Antibody variants against the BRCT domain of a DNA ligase

An arginine on the last helix of the BRCT domain of Coprothermobacter proteolyticus DNA ligase sits where both chains of an antibody Fv meet the target. All structures here are computed, and every verdict on binding is a prediction from a modeled interface score, not a measurement.

Target sequence: SIEGPLKGLTFVFTGTLTSMSRGDAAKLVQSLGGKVASSVSKNVDYVVVGEDPGSKLDKAQKLGLTIIDEEAFLKMVKREHNG

Starting design: VH: EVQLVESGGGLVQPGGSLRLSCAASGFTFRNSFVNWVRQAPGKGLEWVGEILSLGRRVTTHYAESVKGRFTISRDDSKNSLYLQMNSLKTEDTAVYYCARDASKIQYGGYDTSRDEPWGQGTTVTVSS VL: DIVMTQTPLSLSVTPGQPASISCKSSQSLLEPYLGNTLNWVLQKPGQSPQRLIYEASKRDSGVPDRFSGSGSGTDFTLKISRVEAEDVGVYYCMQDGLTSTFGQGTKLEIK

This is the structural model for those sequences.
Amino acid sequence: SIEGPLKGLTFVFTGTLTSMSRGDAAKLVQSLGGKVASSVSKNVDYVVVGEDPGSKLDKAQKLGLTIIDEEAFLKMVKREHNG
Amino acid sequence: EVQLVESGGGLVQPGGSLRLSCAASGFTFRNSFVNWVRQAPGKGLEWVGEILSLGRRVTTHYAESVKGRFTISRDDSKNSLYLQMNSLKTEDTAVYYCARDASKIQYGGYDTSRDEPWGQGTTVTVSS
Amino acid sequence: DIVMTQTPLSLSVTPGQPASISCKSSQSLLEPYLGNTLNWVLQKPGQSPQRLIYEASKRDSGVPDRFSGSGSGTDFTLKISRVEAEDVGVYYCMQDGLTSTFGQGTKLEIK
Repeated sequence: SIEGPLKGLTFVFTGTLTSMSRGDAAKLVQSLGGKVASSVSKNVDYVVVGEDPGSKLDKAQKLGLTIIDEEAFLKMVKREHNG
Repeated sequence: EVQLVESGGGLVQPGGSLRLSCAASGFTFRNSFVNWVRQAPGKGLEWVGEILSLGRRVTTHYAESVKGRFTISRDDSKNSLYLQMNSLKTEDTAVYYCARDASKIQYGGYDTSRDEPWGQGTTVTVSS
Repeated sequence: DIVMTQTPLSLSVTPGQPASISCKSSQSLLEPYLGNTLNWVLQKPGQSPQRLIYEASKRDSGVPDRFSGSGSGTDFTLKISRVEAEDVGVYYCMQDGLTSTFGQGTKLEIK
């Protein structure tokens, strides 16, 4: 796996981000060593919720996963990307 | 309903130590982004540092002026944060606030709002 | 740390008139993918600070559209198109890239 501050962490995106495309968000996570999954499972560490999220949000809530909004995601990656 | 309360301020001599506390009700520090901010007499706001908590992942960052001297920690049993201040200088004299970031984080049934609640502040005076 | 410089430090405005506050950073705040990491915060008398603008130009939820932010890189501006009595307080610009840094603050008063 890629080294970086997000190594070992798996993200899922749902809804529309206002700051960047989901593709760019995935590239950013991957550049920091993290993984991006297309579906929610118990192995997902963070579910990032943009505007008008779909069924992935409901699934994440049922599994008790950590759900963060776009701002929390950006703050996490700003500190890691620039540090 | 959401409240932050700072405590532990006081008078201390240069070179001394002091531990400030920030207690929360209405949300948990376990899943929150929280800043410590200070305001020197007659001056504006100055960011001191942060603790970013996302479940088991905890990271801290500090302003250059306090790095190496101040440490932020979390006590989940008391739902509290601490600011341990060592090697205090006269320029550390200020009112100290803890403040929650607007970010929304959901875990374990708690739902943070976009509010940025601040405590009332606690006063630290560093003087000989 | 990045130094944030605000001008003016004090502003007295007749109600209904516009106001403008400048903020300059010691380093560019424009980040790849993340945009300008610049916020505007208002502390009204006796209240907790509250964010008005993030990413230089995006208004927070519930913030009136008479508040607008602009600028990029090192030069940023907060404008209030028509000042109201409720707008009094101290306005801070704040960068939140690697660390966070506040400007000195601009006190807005009604004359």

Antibody residues carry H: or L: for the heavy or light chain and are numbered sequentially along each chain; target residues have no prefix. The arginine is Arg79, which forms a basic patch with Lys75 and Lys78. In the starting design, acidic antibody side chains face this patch, while CDR-H3 runs along the target strand from Ile67 to Asp69. Each variant is built on the best design so far and compared with it.

H:L52I is inferior to the starting design by the score and is dropped. This CDR-H2 residue rests against Arg79 as either leucine or isoleucine, though H:Tyr107 loses its contact with Thr66 elsewhere. Branching closer to the backbone may fit less well here, but the contacts give no clear explanation.

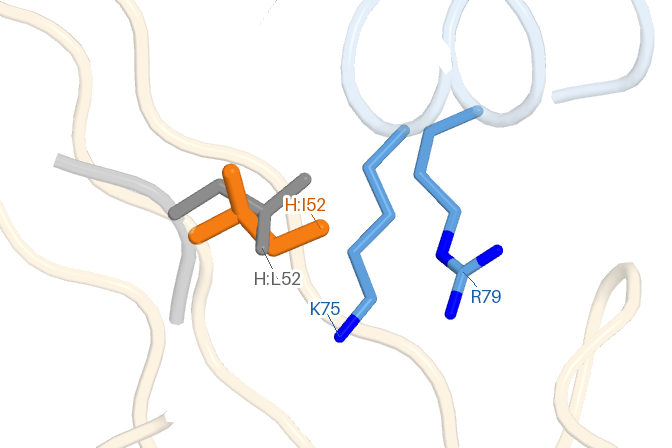
H:L52I beside Lys75 and Arg79, with the old side chain in gray, the new one in orange and target residues in blue. In every panel, a dashed line is a polar contact in that particular model; a bond that most other predictions lack is treated as absent in the text.

L:Y54N/L:E55T is far inferior by the score, so the starting design stays. Beforehand, framework residue L:Tyr54 only grazes Glu71, and L:Glu55 in CDR-L2 lightly touches Ser19 and Leu74. The variant cannot be placed reliably on the target. Such faint contacts do not explain so large a loss, and neither edit can be blamed alone.

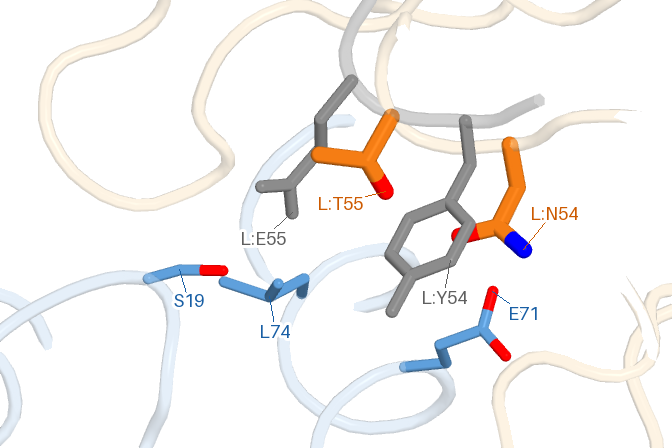
L:Y54N/L:E55T laid onto the earlier design's pose, near Ser19, Glu71 and Leu74.

H:R114K/L:L98K is superior by the score and becomes the best design so far. In CDR-H3, H:Arg114 forms salt bridges with Asp69 and Glu71, whereas the lysine has no lasting target contact. In CDR-L3, L:Lys98 keeps the leucine's contact with Asn82 but loses its backbone hydrogen bond to Arg79. L:Tyr33 gains packing against Leu28. These changes, mostly losses, do not account for the gain or show which edit supplies it.

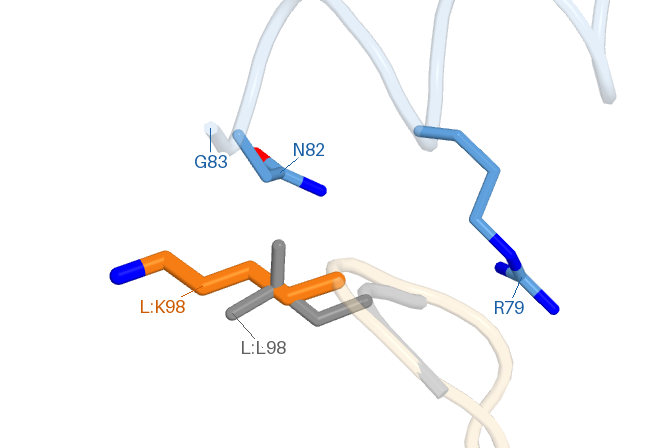
L:L98K with target residues Arg79, Asn82 and Gly83.

With H:D101G/L:K58R, the design is far inferior by the score, and both edits are discarded. H:Asp101 in CDR-H3 pairs with Lys75, although it also lies near the like charge of Glu71, and L:Lys58 in CDR-L2 hydrogen bonds to the Thr18 backbone. No dependable pose emerges for the variant. Losing a salt bridge and loosening the loop with glycine seems more disruptive than exchanging basic residues, but the edits are not tested apart.

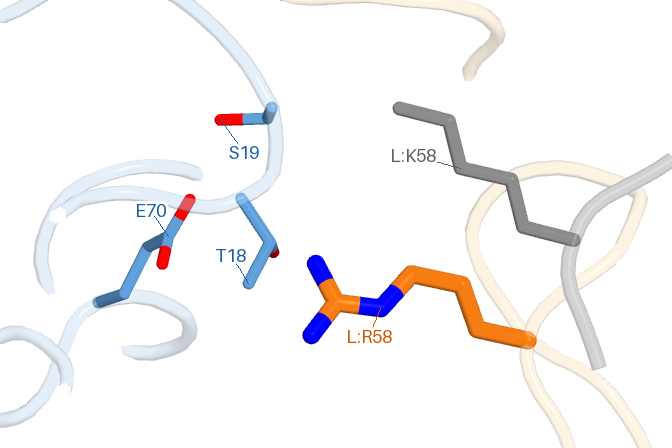
L:K58R laid onto the earlier design's pose, near Thr18, Ser19 and Glu70.

L:E31L is superior by the score and is carried forward. The CDR-L1 glutamate hardly reaches Asn82, while leucine lies against Gly83 at the target's C-terminus. Neighboring L:Pro32 now meets His81, and H:Ser103 gains packing with Glu71 and a hydrogen bond to the Ala72 backbone, although L:Asp96 loses its backbone bond to Arg79. An uncharged side chain probably settles against this tail more easily than a carboxylate.

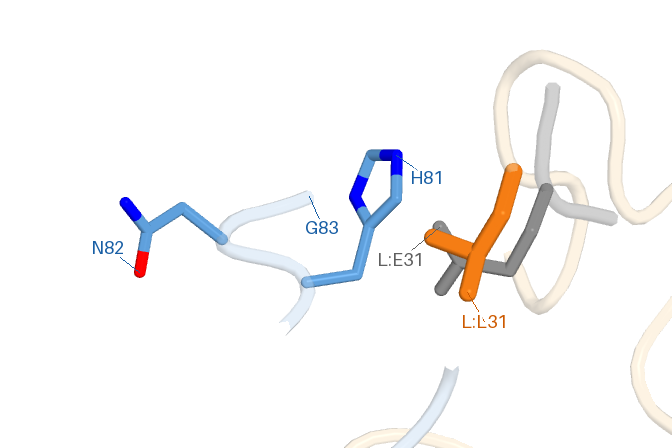
L:E31L beside His81, Asn82 and Gly83.

The pair H:G55L/L:L34Y is inferior by the score and is not kept. H:55 in CDR-H2 only brushes Thr66 with either residue. In CDR-L1, L:Leu34 nestles among Leu28, Val77, Lys78 and His81; tyrosine keeps these, reaches Leu74 and hydrogen bonds to His81 and the Val77 backbone. L:Asp96 gains a backbone bond to Lys78, but H:Ser103, L:Pro32 and L:Thr37 lose packing. The ring may displace its neighbors, or leucine may suit the heavy-chain loop poorly.

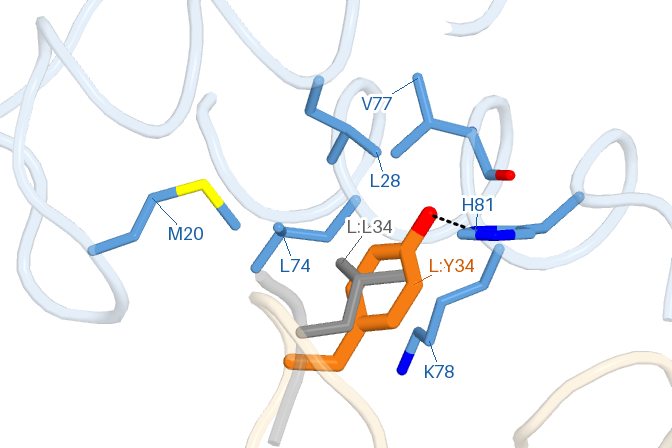
L:L34Y among Met20, Leu28, Leu74, Val77, Lys78 and His81.

H:Q106W leaves the score about level, so glutamine stays. Both residues make the same backbone-to-backbone hydrogen bond with Ile67, and tryptophan adds packing against Ile67 and Ile68. This CDR-H3 position appears to work mainly through its backbone, with little to gain from a larger side chain.

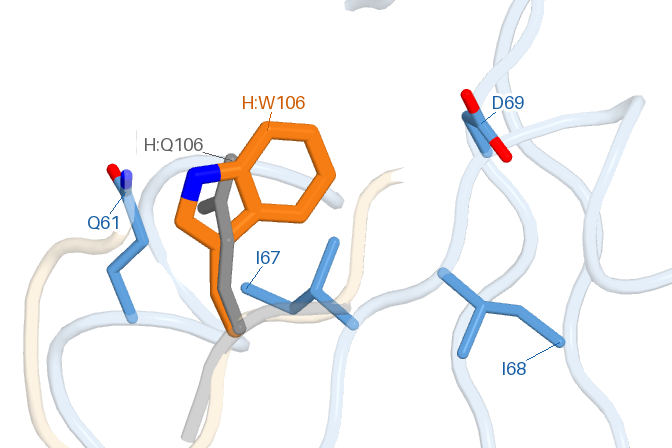
H:Q106W near Gln61, Ile67, Ile68 and Asp69.

L:Y33W is roughly equal by the score and is not adopted. Tyrosine and tryptophan at this CDR-L1 position both cover Asp24, Lys27 and Leu28 on a target helix. The larger ring finds no new partner, and the tyrosine hydroxyl seems dispensable.

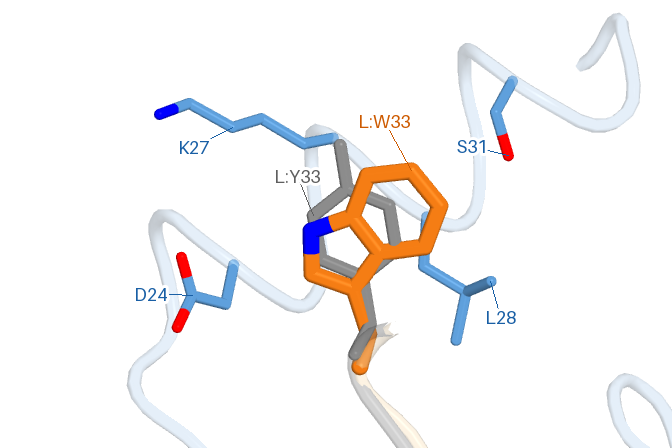
L:Y33W facing Asp24, Lys27, Leu28 and Ser31.

H:I105G/L:K98L gives a variant that is inferior by the score, and it is set aside. H:Ile105 packs against Ile68, whereas glycine scarcely touches the strand, and adjacent H:Lys104 loses its backbone pairing with Asp69. Restoring leucine at L:98 keeps the His81 contact and adds Arg79. Elsewhere, H:Leu54 reaches Ile68 and L:Glu55 loses a hydrogen bond to Ser19. Glycine plausibly loosens CDR-H3 along the strand, though removing the lysine may also matter.

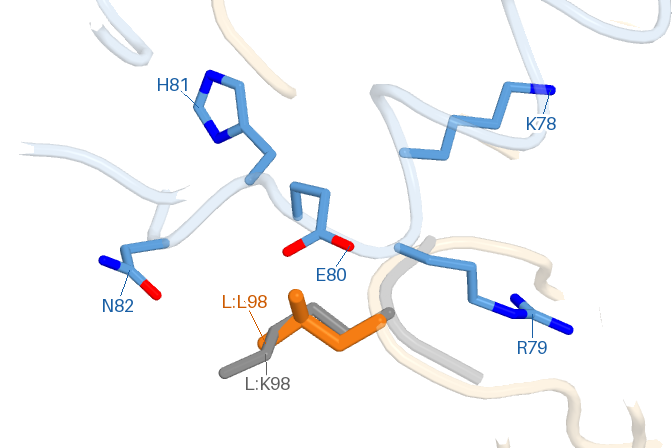
L:K98L alongside the target stretch from Lys78 to Asn82.

H:E50A/H:L52S is inferior by a wide margin on the score and is dropped. H:Glu50 in CDR-H2 forms salt bridges with Lys75 and Arg79, and H:Leu52 at this stage leans on Lys75. Alanine and serine merely skim Arg79. New hydrogen bonds to Arg79 from H:Asn35 and H:His61 do not compensate, and H:Ser103 and L:Pro32 lose contacts. The likely cost is the joint removal of charge and packing at the basic patch, in unknown shares.

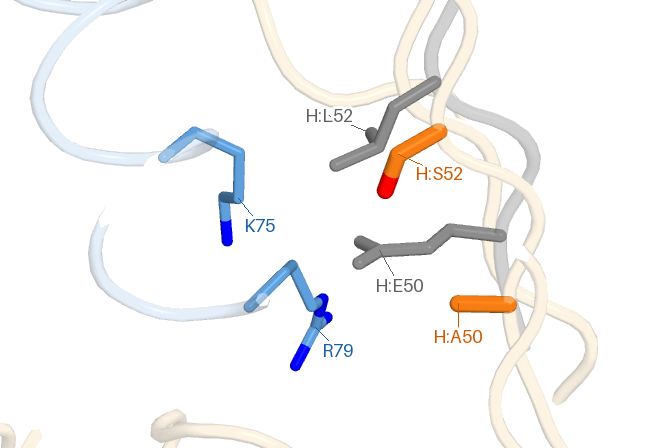
H:E50A/H:L52S opposite Lys75 and Arg79.

H:L52F is inferior by the score, so leucine remains. Where leucine packs against Lys75, phenylalanine makes only glancing contact with Lys75 and Arg79. H:Asp101 gains packing on Lys75, but H:Glu50 loses its salt bridge to that lysine. Taken with the isoleucine variant, this suggests that the position needs leucine's particular shape as well as its hydrophobicity.

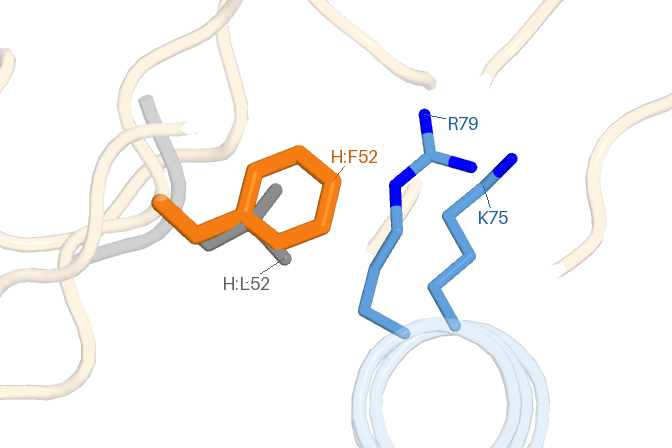
H:L52F next to Lys75 and Arg79.

The single edit H:F33E is far inferior by the score and is discarded. H:Phe33 in CDR-H1 lies over Ala72 and Lys75, and with glutamate the model finds no trustworthy arrangement of the complex. An acid might seem a natural partner for Lys75, but H:Glu50 and H:Asp101 already serve it. The edit probably removes a nonpolar cover from the helix while crowding negative charges together.

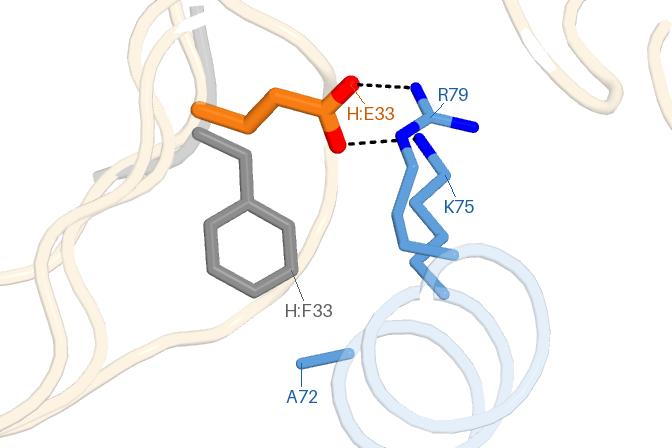
H:F33E with Ala72, Lys75 and Arg79.

L:Y54S is about even by the score, and tyrosine is retained. The tyrosine only grazes Thr18 and Ser19, and serine has no persistent contact. Gains elsewhere, H:Ile105 with Ala72, H:Tyr110 with Ile67 and L:Lys58 with Thr18, bring no net benefit. The ring thus seems unnecessary, which casts suspicion on L:E55T in the earlier pair, although asparagine at L:54 is not tested alone.

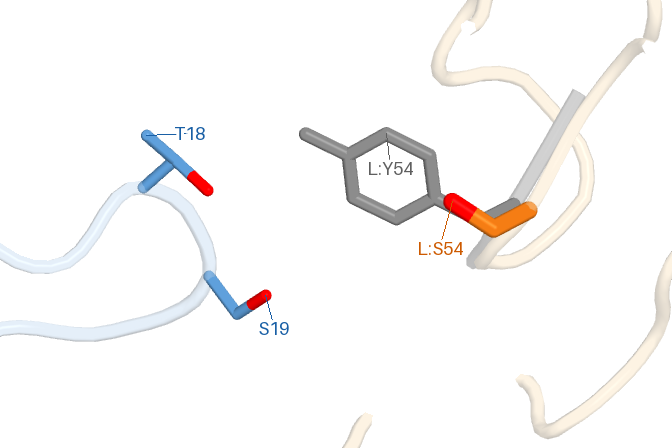
L:Y54S near Thr18 and Ser19.

With H:G55P, the variant is superior by the score and takes over as the best design so far. Glycine hardly meets Thr66, while proline packs against it and makes a backbone hydrogen bond to Tyr46. L:Lys98 also gains a backbone bond to His81, as L:Pro32 loses touch with that residue. Proline may hold CDR-H2 in a shape that suits this surface; the leucine tried earlier, in a pair, made no such close contact.

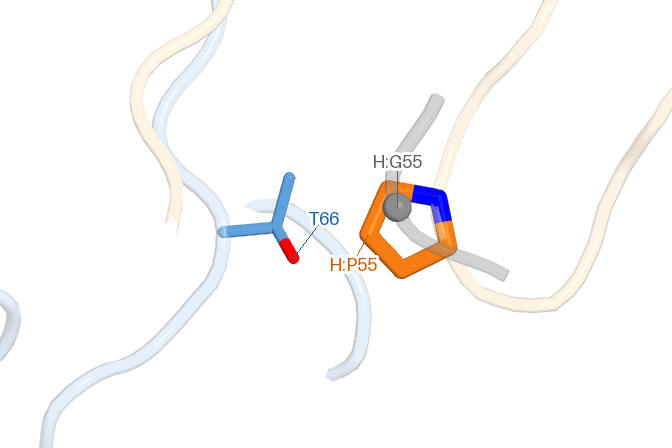
H:G55P beside Thr66.

L:L31Y makes little difference to the score and is not carried forward. Tyrosine rests on His81, as leucine now does. Around it, L:Leu34 gains contact with His81, and the backbone hydrogen bonds of CDR-L3 reshuffle between Arg79 and His81. The target's tail seems to accommodate several comparable arrangements.

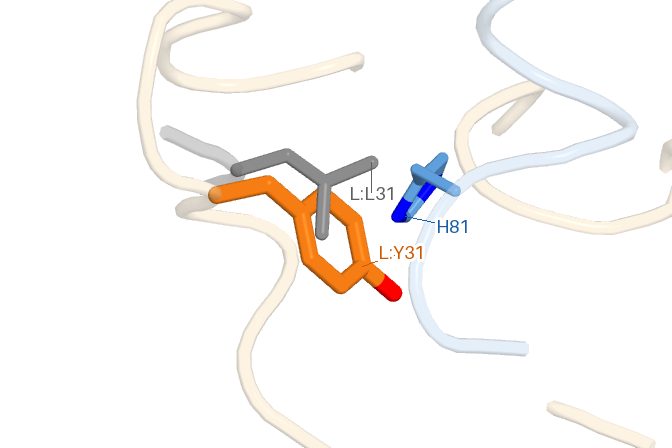
L:L31Y against His81.

H:I105F/L:Y33M is on a par by the score, leaving the best design so far unchanged. Phenylalanine keeps the Ile68 contact and adds Ala72, while methionine holds Asp24 and Leu28 but gives up Lys27. H:Arg56 gains packing with Leu9, and H:Tyr110 with Ile67. Both positions may accept other sizable nonpolar residues, or a gain at one may cancel a loss at the other.

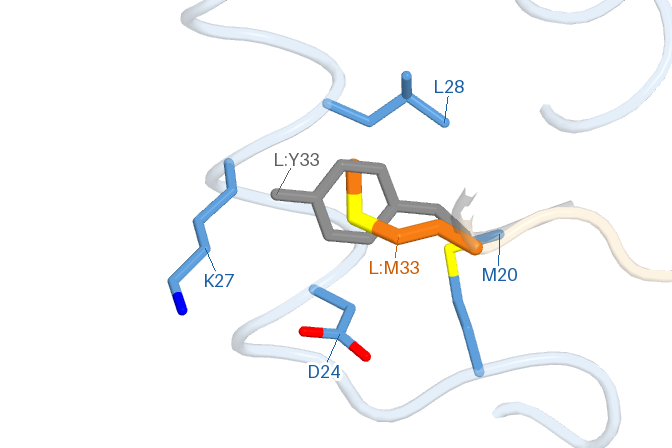
L:Y33M with Met20, Asp24, Lys27 and Leu28.

For L:L31V the score is essentially unchanged, and leucine stays. Valine touches His81 just as leucine does, and L:Leu34 picks up that residue too. Since valine, leucine and tyrosine fare alike, the earlier gain here probably reflects replacing glutamate with an uncharged packing group more than any exact fit.

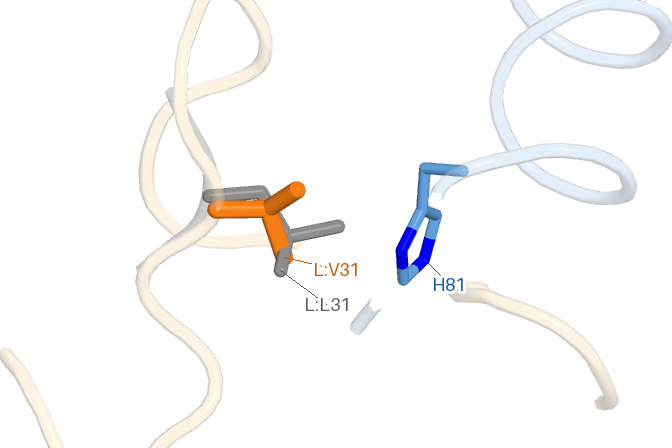
L:L31V next to His81.

L:Y54H comes out about level by the score and is not kept. Tyrosine is at the very edge of contact with Thr18, and histidine makes no consistent contact. As with serine, the result suggests that this framework side chain contributes little directly.

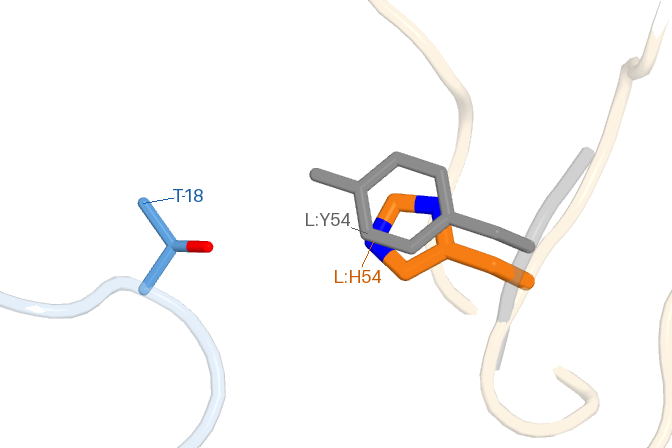
L:Y54H near Thr18.

The overall best design carries H:G55P/H:R114K/L:E31L/L:L98K. It is far superior to the starting design by the score, and its interface is predicted with confidence.

Final design: VH: EVQLVESGGGLVQPGGSLRLSCAASGFTFRNSFVNWVRQAPGKGLEWVGEILSLPRRVTTHYAESVKGRFTISRDDSKNSLYLQMNSLKTEDTAVYYCARDASKIQYGGYDTSKDEPWGQGTTVTVSS VL: DIVMTQTPLSLSVTPGQPASISCKSSQSLLLPYLGNTLNWVLQKPGQSPQRLIYEASKRDSGVPDRFSGSGSGTDFTLKISRVEAEDVGVYYCMQDGKTSTFGQGTKLEIK

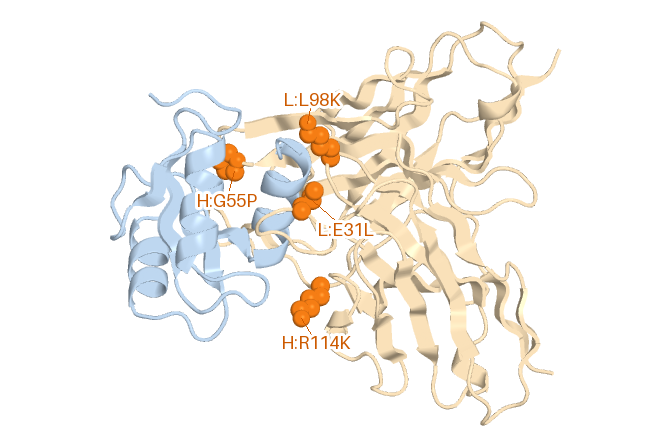
The whole final complex, with the target in pale blue, the antibody in pale orange and the side chains that differ from the start as orange spheres.

The predictions favor a binder that meets the basic helix with acids flanked by well-fitted nonpolar residues. H:Glu50 pairs with Lys75 and Arg79, H:Asp101 with Lys75 and L:Asp96 with Lys78, while CDR-L3 hydrogen bonds to Arg79. Beside these charges, single edits support phenylalanine at H:33 and leucine at H:52. The evidence for keeping the heavy-chain acids, L:Glu55, L:Leu34 and the lysines at H:114 and L:98 comes only from paired edits.

Along the target strand, the models favor backbone pairing from H:Lys104 and H:Gln106, with a substantial hydrophobic residue at H:105 against Ile68. They also favor proline at H:55 by Tyr46 and Thr66, and an uncharged residue at L:31 by His81. L:33, L:54 and H:106 tolerate the single replacements tried. The changes to avoid are an acid at H:33, a different shape at H:52 and, less certainly, stripping the acids that face Lys75 or putting glycine at H:101 or H:105. Extra contacts from bulkier side chains do not by themselves improve predicted binding.